Mutating a minibinder against a Bacteroidota transposase domain protein

The target is a transposase IS4-like domain-containing protein from Bacteroidota.

Target sequence: MRSGGINNENLNRMNKDELTTNADTEQVAPPDAYTLLPAVLLDDEGYPTEEWLQYIKGYKPDESLPLLTFVKTVLIDGWYMSDWGFKLHKKYKGKHKLELHTGGWSGNEEIIAAIKSNMWLTHFKMRYVMWRTGGHHYFELSVV

Starting binder sequence: QEESEEEKKEKRKQKIEKMFEMQEYFKKKITRLYNSGELTPEILDLILEQYLNMVEFFGEAFQ

Predicted starting complex, target first:
Amino acid sequence: MRSGGINNENLNRMNKDELTTNADTEQVAPPDAYTLLPAVLLDDEGYPTEEWLQYIKGYKPDESLPLLTFVKTVLIDGWYMSDWGFKLHKKYKGKHKLELHTGGWSGNEEIIAAIKSNMWLTHFKMRYVMWRTGGHHYFELSVV
Amino acid sequence: QEESEEEKKEKRKQKIEKMFEMQEYFKKKITRLYNSGELTPEILDLILEQYLNMVEFFGEAFQ
């Protein structure tokens, strides 16, 4: 009973790469590799690739990427003319506001449609709050 | 227009599976925040808001 369950060698071994290589079985890549991050988000003309649209439709917050990381580092790169049409604001702890402005361009409208088809986003973690004429879409992010 | 009974059964099964998947998400998130000491009343209110939105969505989806 005493000292039979714990020793320094077991603790050191748990700290080695064996846990990162073999213990990652519960964190092994999803059964469908197509849910992983696409290599190309926009084509040469600024239209979303099919892989990008499918990624958005299948995205699950905090499993593949944390929501705020996804928005700040992937969605912005996948938004045509993001300098103008992509605005992210922190409201307070755990809440952000996202503005997506399509400019009426069909590629960005396809991205909006893909977002709306994902229940993890539109109804849950990235709620669709308001729409204005001219392709102006407003979301509230719950980043906790 | 009119789905077969088999199509209705499959769609209902998928919605139920999605509902359980989202419930598991809440369990994991609450557990993580509690264990890290980050589950404050303010954060809990935000998570509860998210949970209630999920309940509303699934209530409508079964209509």
């Amino acid at each position: 009973m005493r000292s039979g369950g714990i020793n320094n060698e077991n603790l050191n071994r748990m700290n080695k790469d064996e846990l990162t290589t073999n213990a990652d079985t519960e964190q092994v890549a999803p059964p469908d590799a197509y849910t992983l991050l696409p290599a190309v988000l926009l084509d040469d003309e600024g239209y979303p690739t099919e892989e990008w649209l499918q990624y958005i439709k299948g995205y699950k917050p905090d499993e593949s990427l944390p929501l705020l990381t996804f928005v700040k580092t992937v969605l912005i790169d996948g938004w045509y003319m993001s300098d103008w049409g992509f605005k992210l604001h922190k409201k307070y702890k755990g809440k952000h506001k996202l503005e997506l402005h399509t400019g009426g361009w069909s590629g960005n409208e396809e991205i909006i449609a893909a977002i709306k088809s994902n229940m993890w986003l539109t109804h849950f973690k990235m709620r669709y709050v308001m729409w204005r004429t001219g392709g102006h879409h407003y979301f509230e992010l719950s980043v906790v | 227009q009119e789905e077969s009974e088999e199509e209705k059964k499959e769609k209902r099964k998928q919605k139920i599976e999605k509902m359980f998947e989202m419930q598991e998400y809440f369990k994991k998130k609450i557990t993580r925040l509690y264990n890290s000491g980050e589950l404050t009343p303010e954060i809990l209110d935000l998570i509860l808001e998210q949970y209630l939105n999920m309940v509303e969505f699934f209530g409508e989806a079964f209509q």

Every structure and outcome here is a computed prediction, and none has been measured.

Round 1. Q: What does K18T, in the binder's first helix, do to the starting design? A: It scores far above the start and becomes the incumbent, the design to beat. Binder Lys18 rests against target Met119 but also brings its positive charge near target Lys60. Threonine is short and neutral, and it keeps the Met119 contact. Relief from repulsion between the lysines is the likely source of the gain.

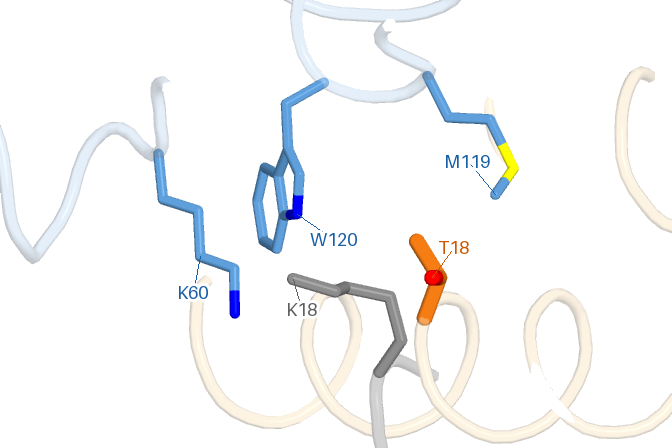
K18T beside target Lys60, Met119 and Trp120, with the old side chain gray, the new one orange and target residues blue. In every panel, a dashed line is a polar contact in that particular model; the discussion ignores those that don't recur across predictions.

Round 2. Q: How does Q50M, in the second helix, compare? A: It scores about level with the incumbent and is not kept. Binder Gln50 touches target Ser142 and hydrogen-bonds to target Lys125 and the backbone of Val144. Methionine gives up those bonds but lies against Ser142 and Val144, while binder Ile43 picks up target Thr25. The added packing may offset the lost polar contacts.

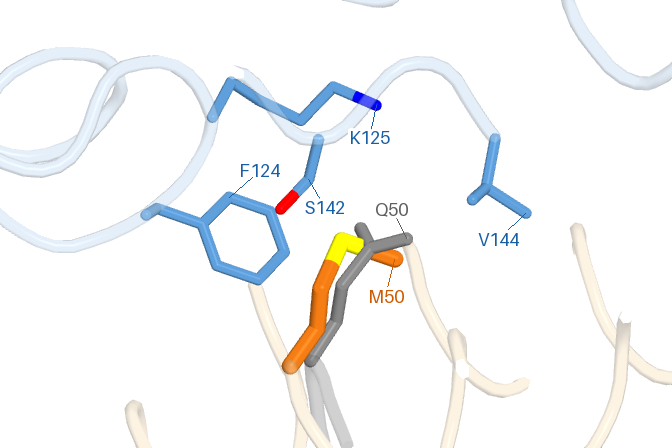
Q50M with target Phe124, Lys125, Ser142 and Val144.

Round 3. Q: What happens with Q50Y at the same position? A: The variant scores far below the incumbent. It has no reliably predicted placement on the target, so its contacts cannot be read. Glutamine and methionine are both slender and flexible, which suggests that the space by target Lys125 and Ser142 cannot take a broad, rigid ring.

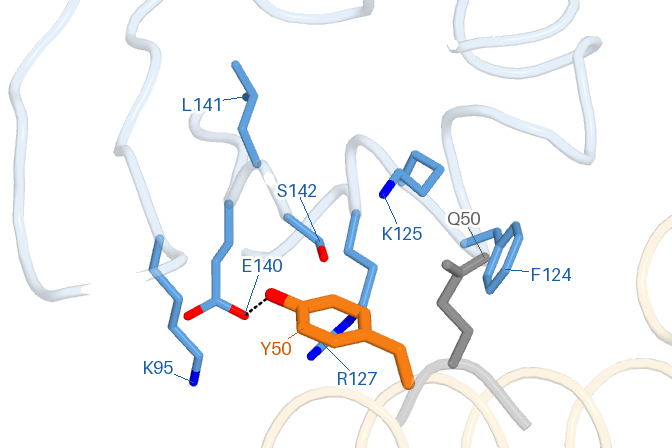
Q50Y among target Lys95, Phe124, Lys125, Arg127, Glu140, Leu141 and Ser142.

Round 4. Q: What comes of Y25W+E49R, which alters both helices? A: The pair is expected to reduce affinity and is dropped. Binder Tyr25 sits against target Pro61, Asp62, Trp120 and Phe124, and tryptophan stays with these residues, now hydrogen-bonding to Asp62. Binder Glu49 forms a salt bridge with target Lys95, whereas arginine finds no lasting partner. Binder Arg32 also leaves target Gln27, and binder Lys29 no longer lies near target Lys125. The broken salt bridge is a plausible cause, but the two mutations cannot be judged separately.

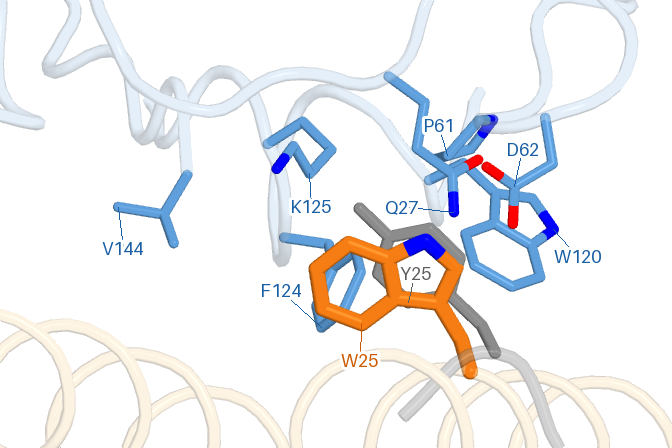
Y25W with target Gln27, Pro61, Asp62, Trp120, Phe124, Lys125 and Val144.

Round 5. Q: How does M22F, in the first helix, fare? A: It scores below the incumbent. Binder Met22 nestles against target Met119, Trp120 and Phe124, a hydrophobic patch on a helical stretch. Phenylalanine reaches the same residues, but neighboring contacts vanish: binder Lys15 with target Met119, binder Tyr25 with target Pro61, and binder Arg32 with target Gln27. The stiffer ring may shift the helix where methionine can bend to fit.

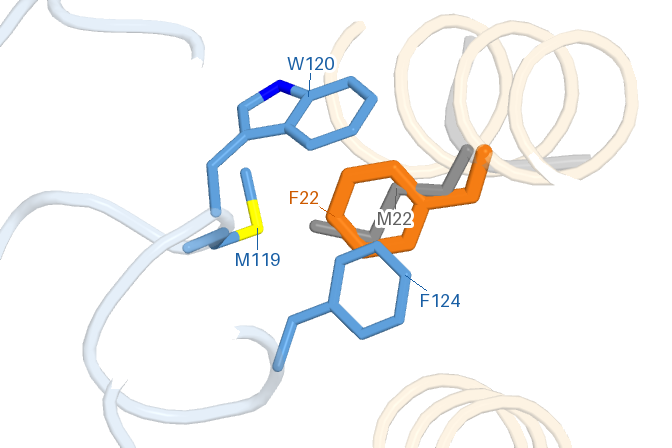
M22F against target Met119, Trp120 and Phe124.

Round 6. Q: What is the effect of Y25L, about one turn further along? A: A large drop in affinity is predicted. The binder no longer settles into a dependable modelled position. Leucine is hydrophobic, but it probably lacks the reach and flat face that let binder Tyr25 span target Pro61 and Asp62 in a loop as well as Trp120 and Phe124 on the helix.

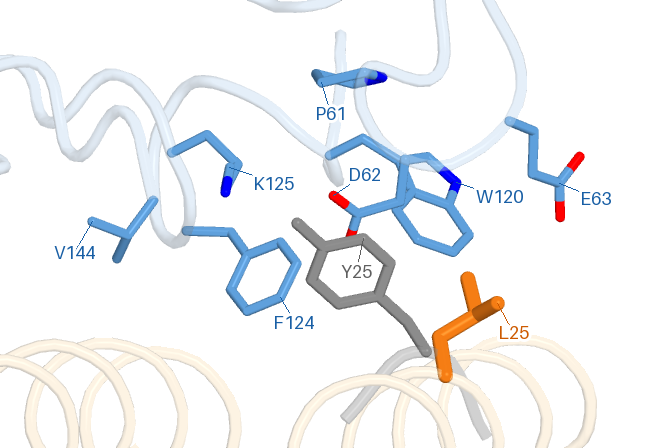
Y25L with target Pro61, Asp62, Glu63, Trp120, Phe124, Lys125 and Val144.

Round 7. Q: Where does E21R, in the first helix, land? A: It lands far below the incumbent, with no trustworthy predicted complex. Binder Glu21 makes a salt bridge with target Lys60 and leans on target Trp120. Arginine would replace that attraction with repulsion. Together with round 1, this suggests that positive charge near Lys60 is costly.

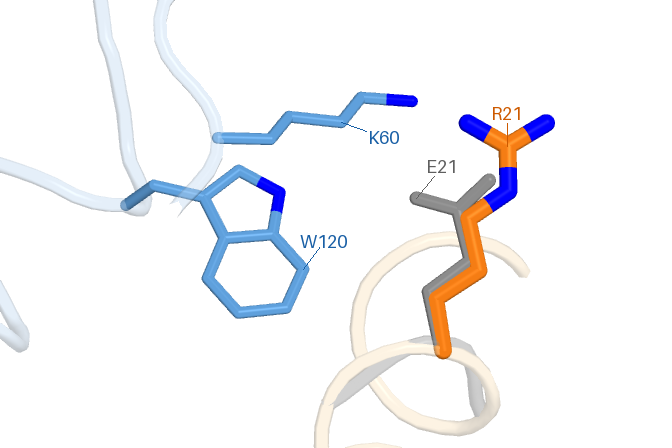
E21R near target Lys60 and Trp120, with the variant laid onto the earlier design's pose.

Round 8. Q: What does F57H do, late in the second helix? A: It is expected to reduce affinity. Binder Phe57 covers target Met119 and His123. Histidine keeps His123 and adds a hydrogen bond to it, but lets go of Met119, which binder Phe58 now touches. The new bond apparently does not repay the loss of a larger, greasier ring.

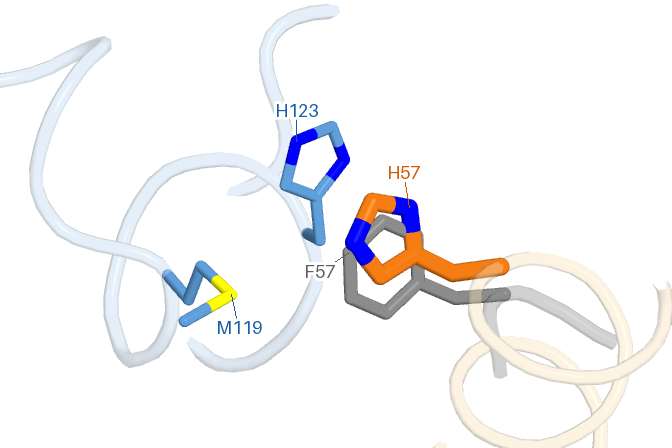
F57H beside target Met119 and His123.

Round 9. Q: How does E49K perform by itself? A: It scores below the incumbent. The salt bridge from binder Glu49 to target Lys95 disappears, and the lysine holds no consistent contact. Binder Tyr25 gains a hydrogen bond to target Asp62 but loses Pro61, and binder Arg32 loses target Gln27. Echoing the arginine in round 4, this suggests that pairing with Lys95 outweighs any repulsion Glu49 feels from nearby target Glu140.

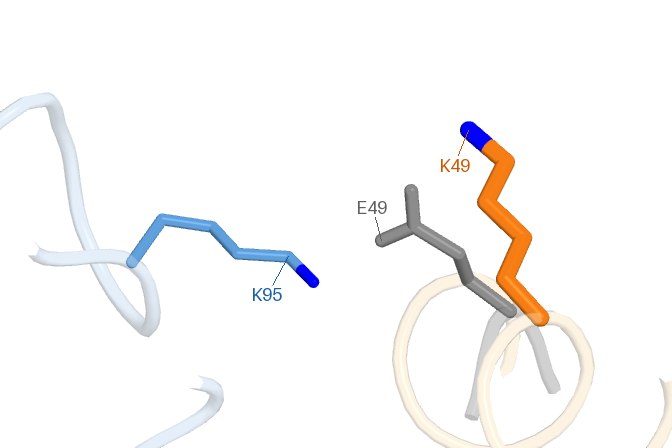
E49K and target Lys95.

Round 10. Q: What follows from K15L, in the first helix? A: It scores above the incumbent and is carried forward alongside K18T. Binder Lys15 lies against target Met119, while leucine only grazes it, so the contacts do not explain the gain. An uncharged side chain may suit the rim of this hydrophobic patch, or leucine may steady the helix.

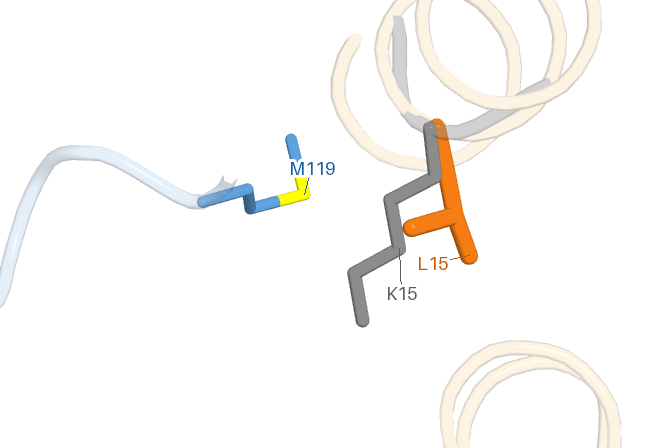
K15L near target Met119, with the old binder laid onto the new pose.

Round 11. Q: How does F26L, also in the first helix, turn out? A: It is expected to enhance affinity, and this variant becomes the incumbent. Both phenylalanine and leucine at binder position 26 meet target Phe124, and with leucine the binder's Glu21 gains a contact with target Trp120. The smaller side chain perhaps lets the helix settle more snugly.

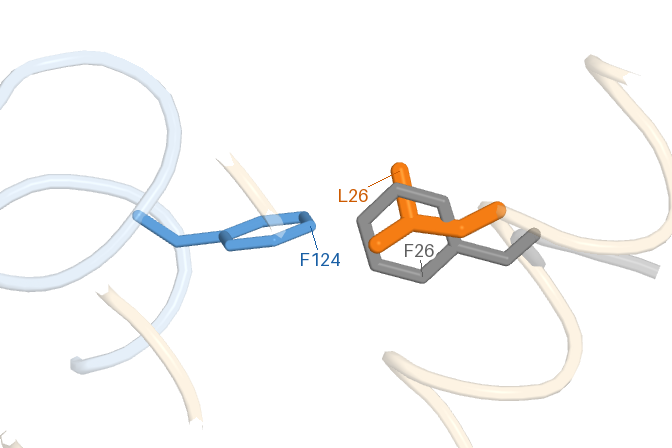
F26L against target Phe124.

Round 12. Q: What about Q14E, earlier in that helix? A: The predicted affinity is essentially unchanged, and the incumbent stays. Neither glutamine nor glutamate at binder position 14 keeps a contact with the target, so the added negative charge seems to have nothing to act on.

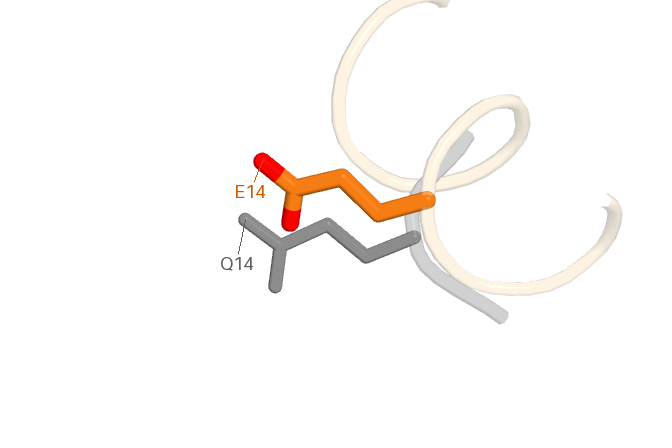
Q14E, with no target residue close enough to be drawn.

Round 13. Q: What results from R32Y, toward the end of the first helix? A: It scores about the same as the incumbent and is set aside. Binder Arg32 rests on Gln27 in a target loop, and tyrosine does likewise. This peripheral contact appears indifferent to whether the side chain is charged or aromatic.

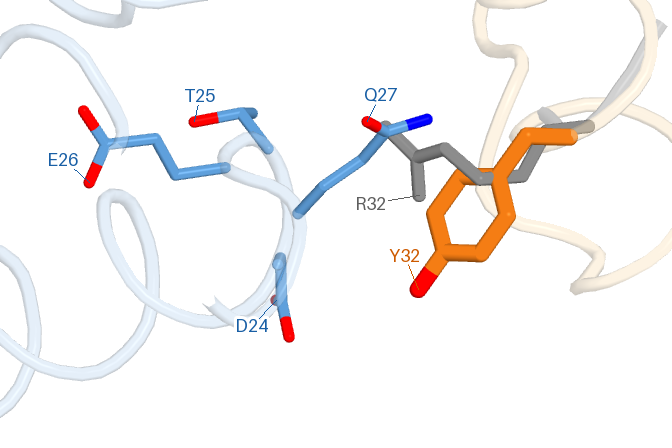
R32Y beside target Asp24, Thr25, Glu26 and Gln27.

Round 14. Q: How does Y25F+M54W, with a mutation in each helix, compare? A: The combination scores below the incumbent. Binder Tyr25 now touches and hydrogen-bonds to target Lys125. Phenylalanine, lacking the hydroxyl, loses Lys125 while keeping target Pro61, Asp62, Trp120 and Phe124. Tryptophan at binder position 54 meets Phe124 just as methionine does, and binder Gln50 loses its own bond to Lys125. Either the missing hydrogen bonds or the added bulk could be responsible, and this round cannot tell them apart.

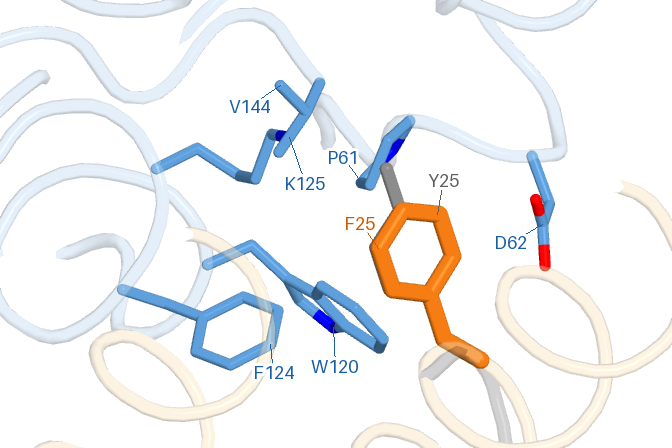
Y25F with target Pro61, Asp62, Trp120, Phe124, Lys125 and Val144.

Round 15. Q: What does M22N do in the first helix? A: It is expected to reduce affinity sharply. The prediction gives no convincing arrangement of the two proteins. Asparagine is short and polar, and probably cannot fill the place of binder Met22 against target Met119, Trp120 and Phe124. Taken with round 5, the site seems to need both hydrophobicity and a flexible shape.

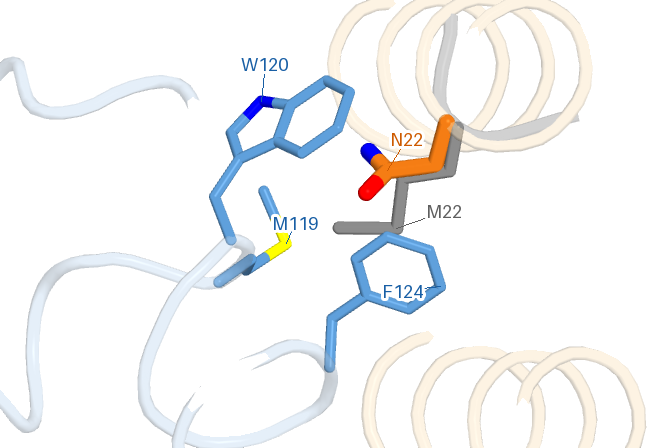
M22N near target Met119, Trp120 and Phe124, with the variant laid onto the earlier design's pose.

Round 16. Q: What is the outcome of R32K+F62L, in the first and second helices respectively? A: The pair scores above the incumbent and replaces it. Lysine at binder position 32 gives up arginine's contact with target Gln27, and binder position 62 has no stable target contact as either phenylalanine or leucine. The contacts leave the gain unexplained, and neither mutation can be credited alone.

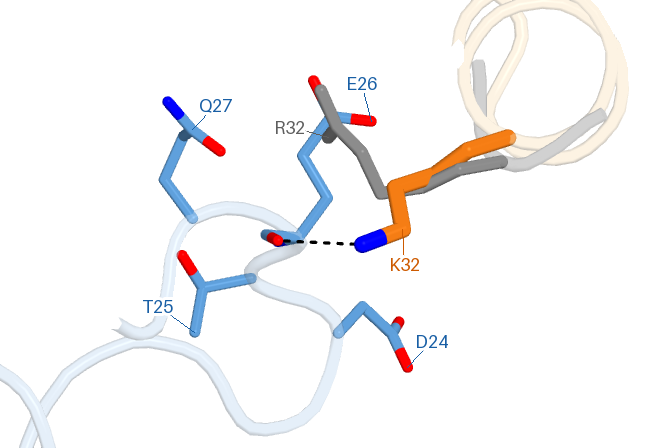
R32K beside target Asp24, Thr25, Glu26 and Gln27.

The best design overall carries K15L+K18T+F26L+R32K+F62L. It scores far above the start, and its interface is predicted with confidence.

Final binder sequence: QEESEEEKKEKRKQLIETMFEMQEYLKKKITKLYNSGELTPEILDLILEQYLNMVEFFGEALQ

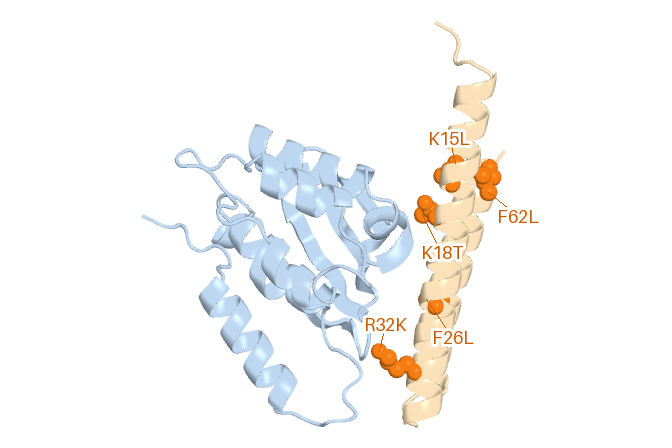
The whole final complex, with the target pale blue, the binder pale orange and side chains that differ from the start shown as orange spheres.

The predictions favor a binder that covers the target's hydrophobic patch of Met119, Trp120 and Phe124 with well-fitted side chains. On the binder, that means flexible methionine at 22, leucine rather than phenylalanine at 26, and phenylalanine at 57, reaching to target His123. Tyrosine is preferred at 25, where it links the patch to target Pro61, Asp62 and Lys125. Uncharged residues suit the rim by Met119, with leucine at binder position 15 and threonine at 18.

Around the patch, the predictions favor binder Glu21 opposite target Lys60 and binder Glu49 opposite target Lys95. Binder position 50 takes a slender side chain, either glutamine or methionine, while positions 14 and 32 appear tolerant. The binder features to avoid are positive charge at 18, 21 or 49, a bulky ring at 22 or 50, a more polar residue at 22 or 57, and a smaller, nonaromatic side chain at 25.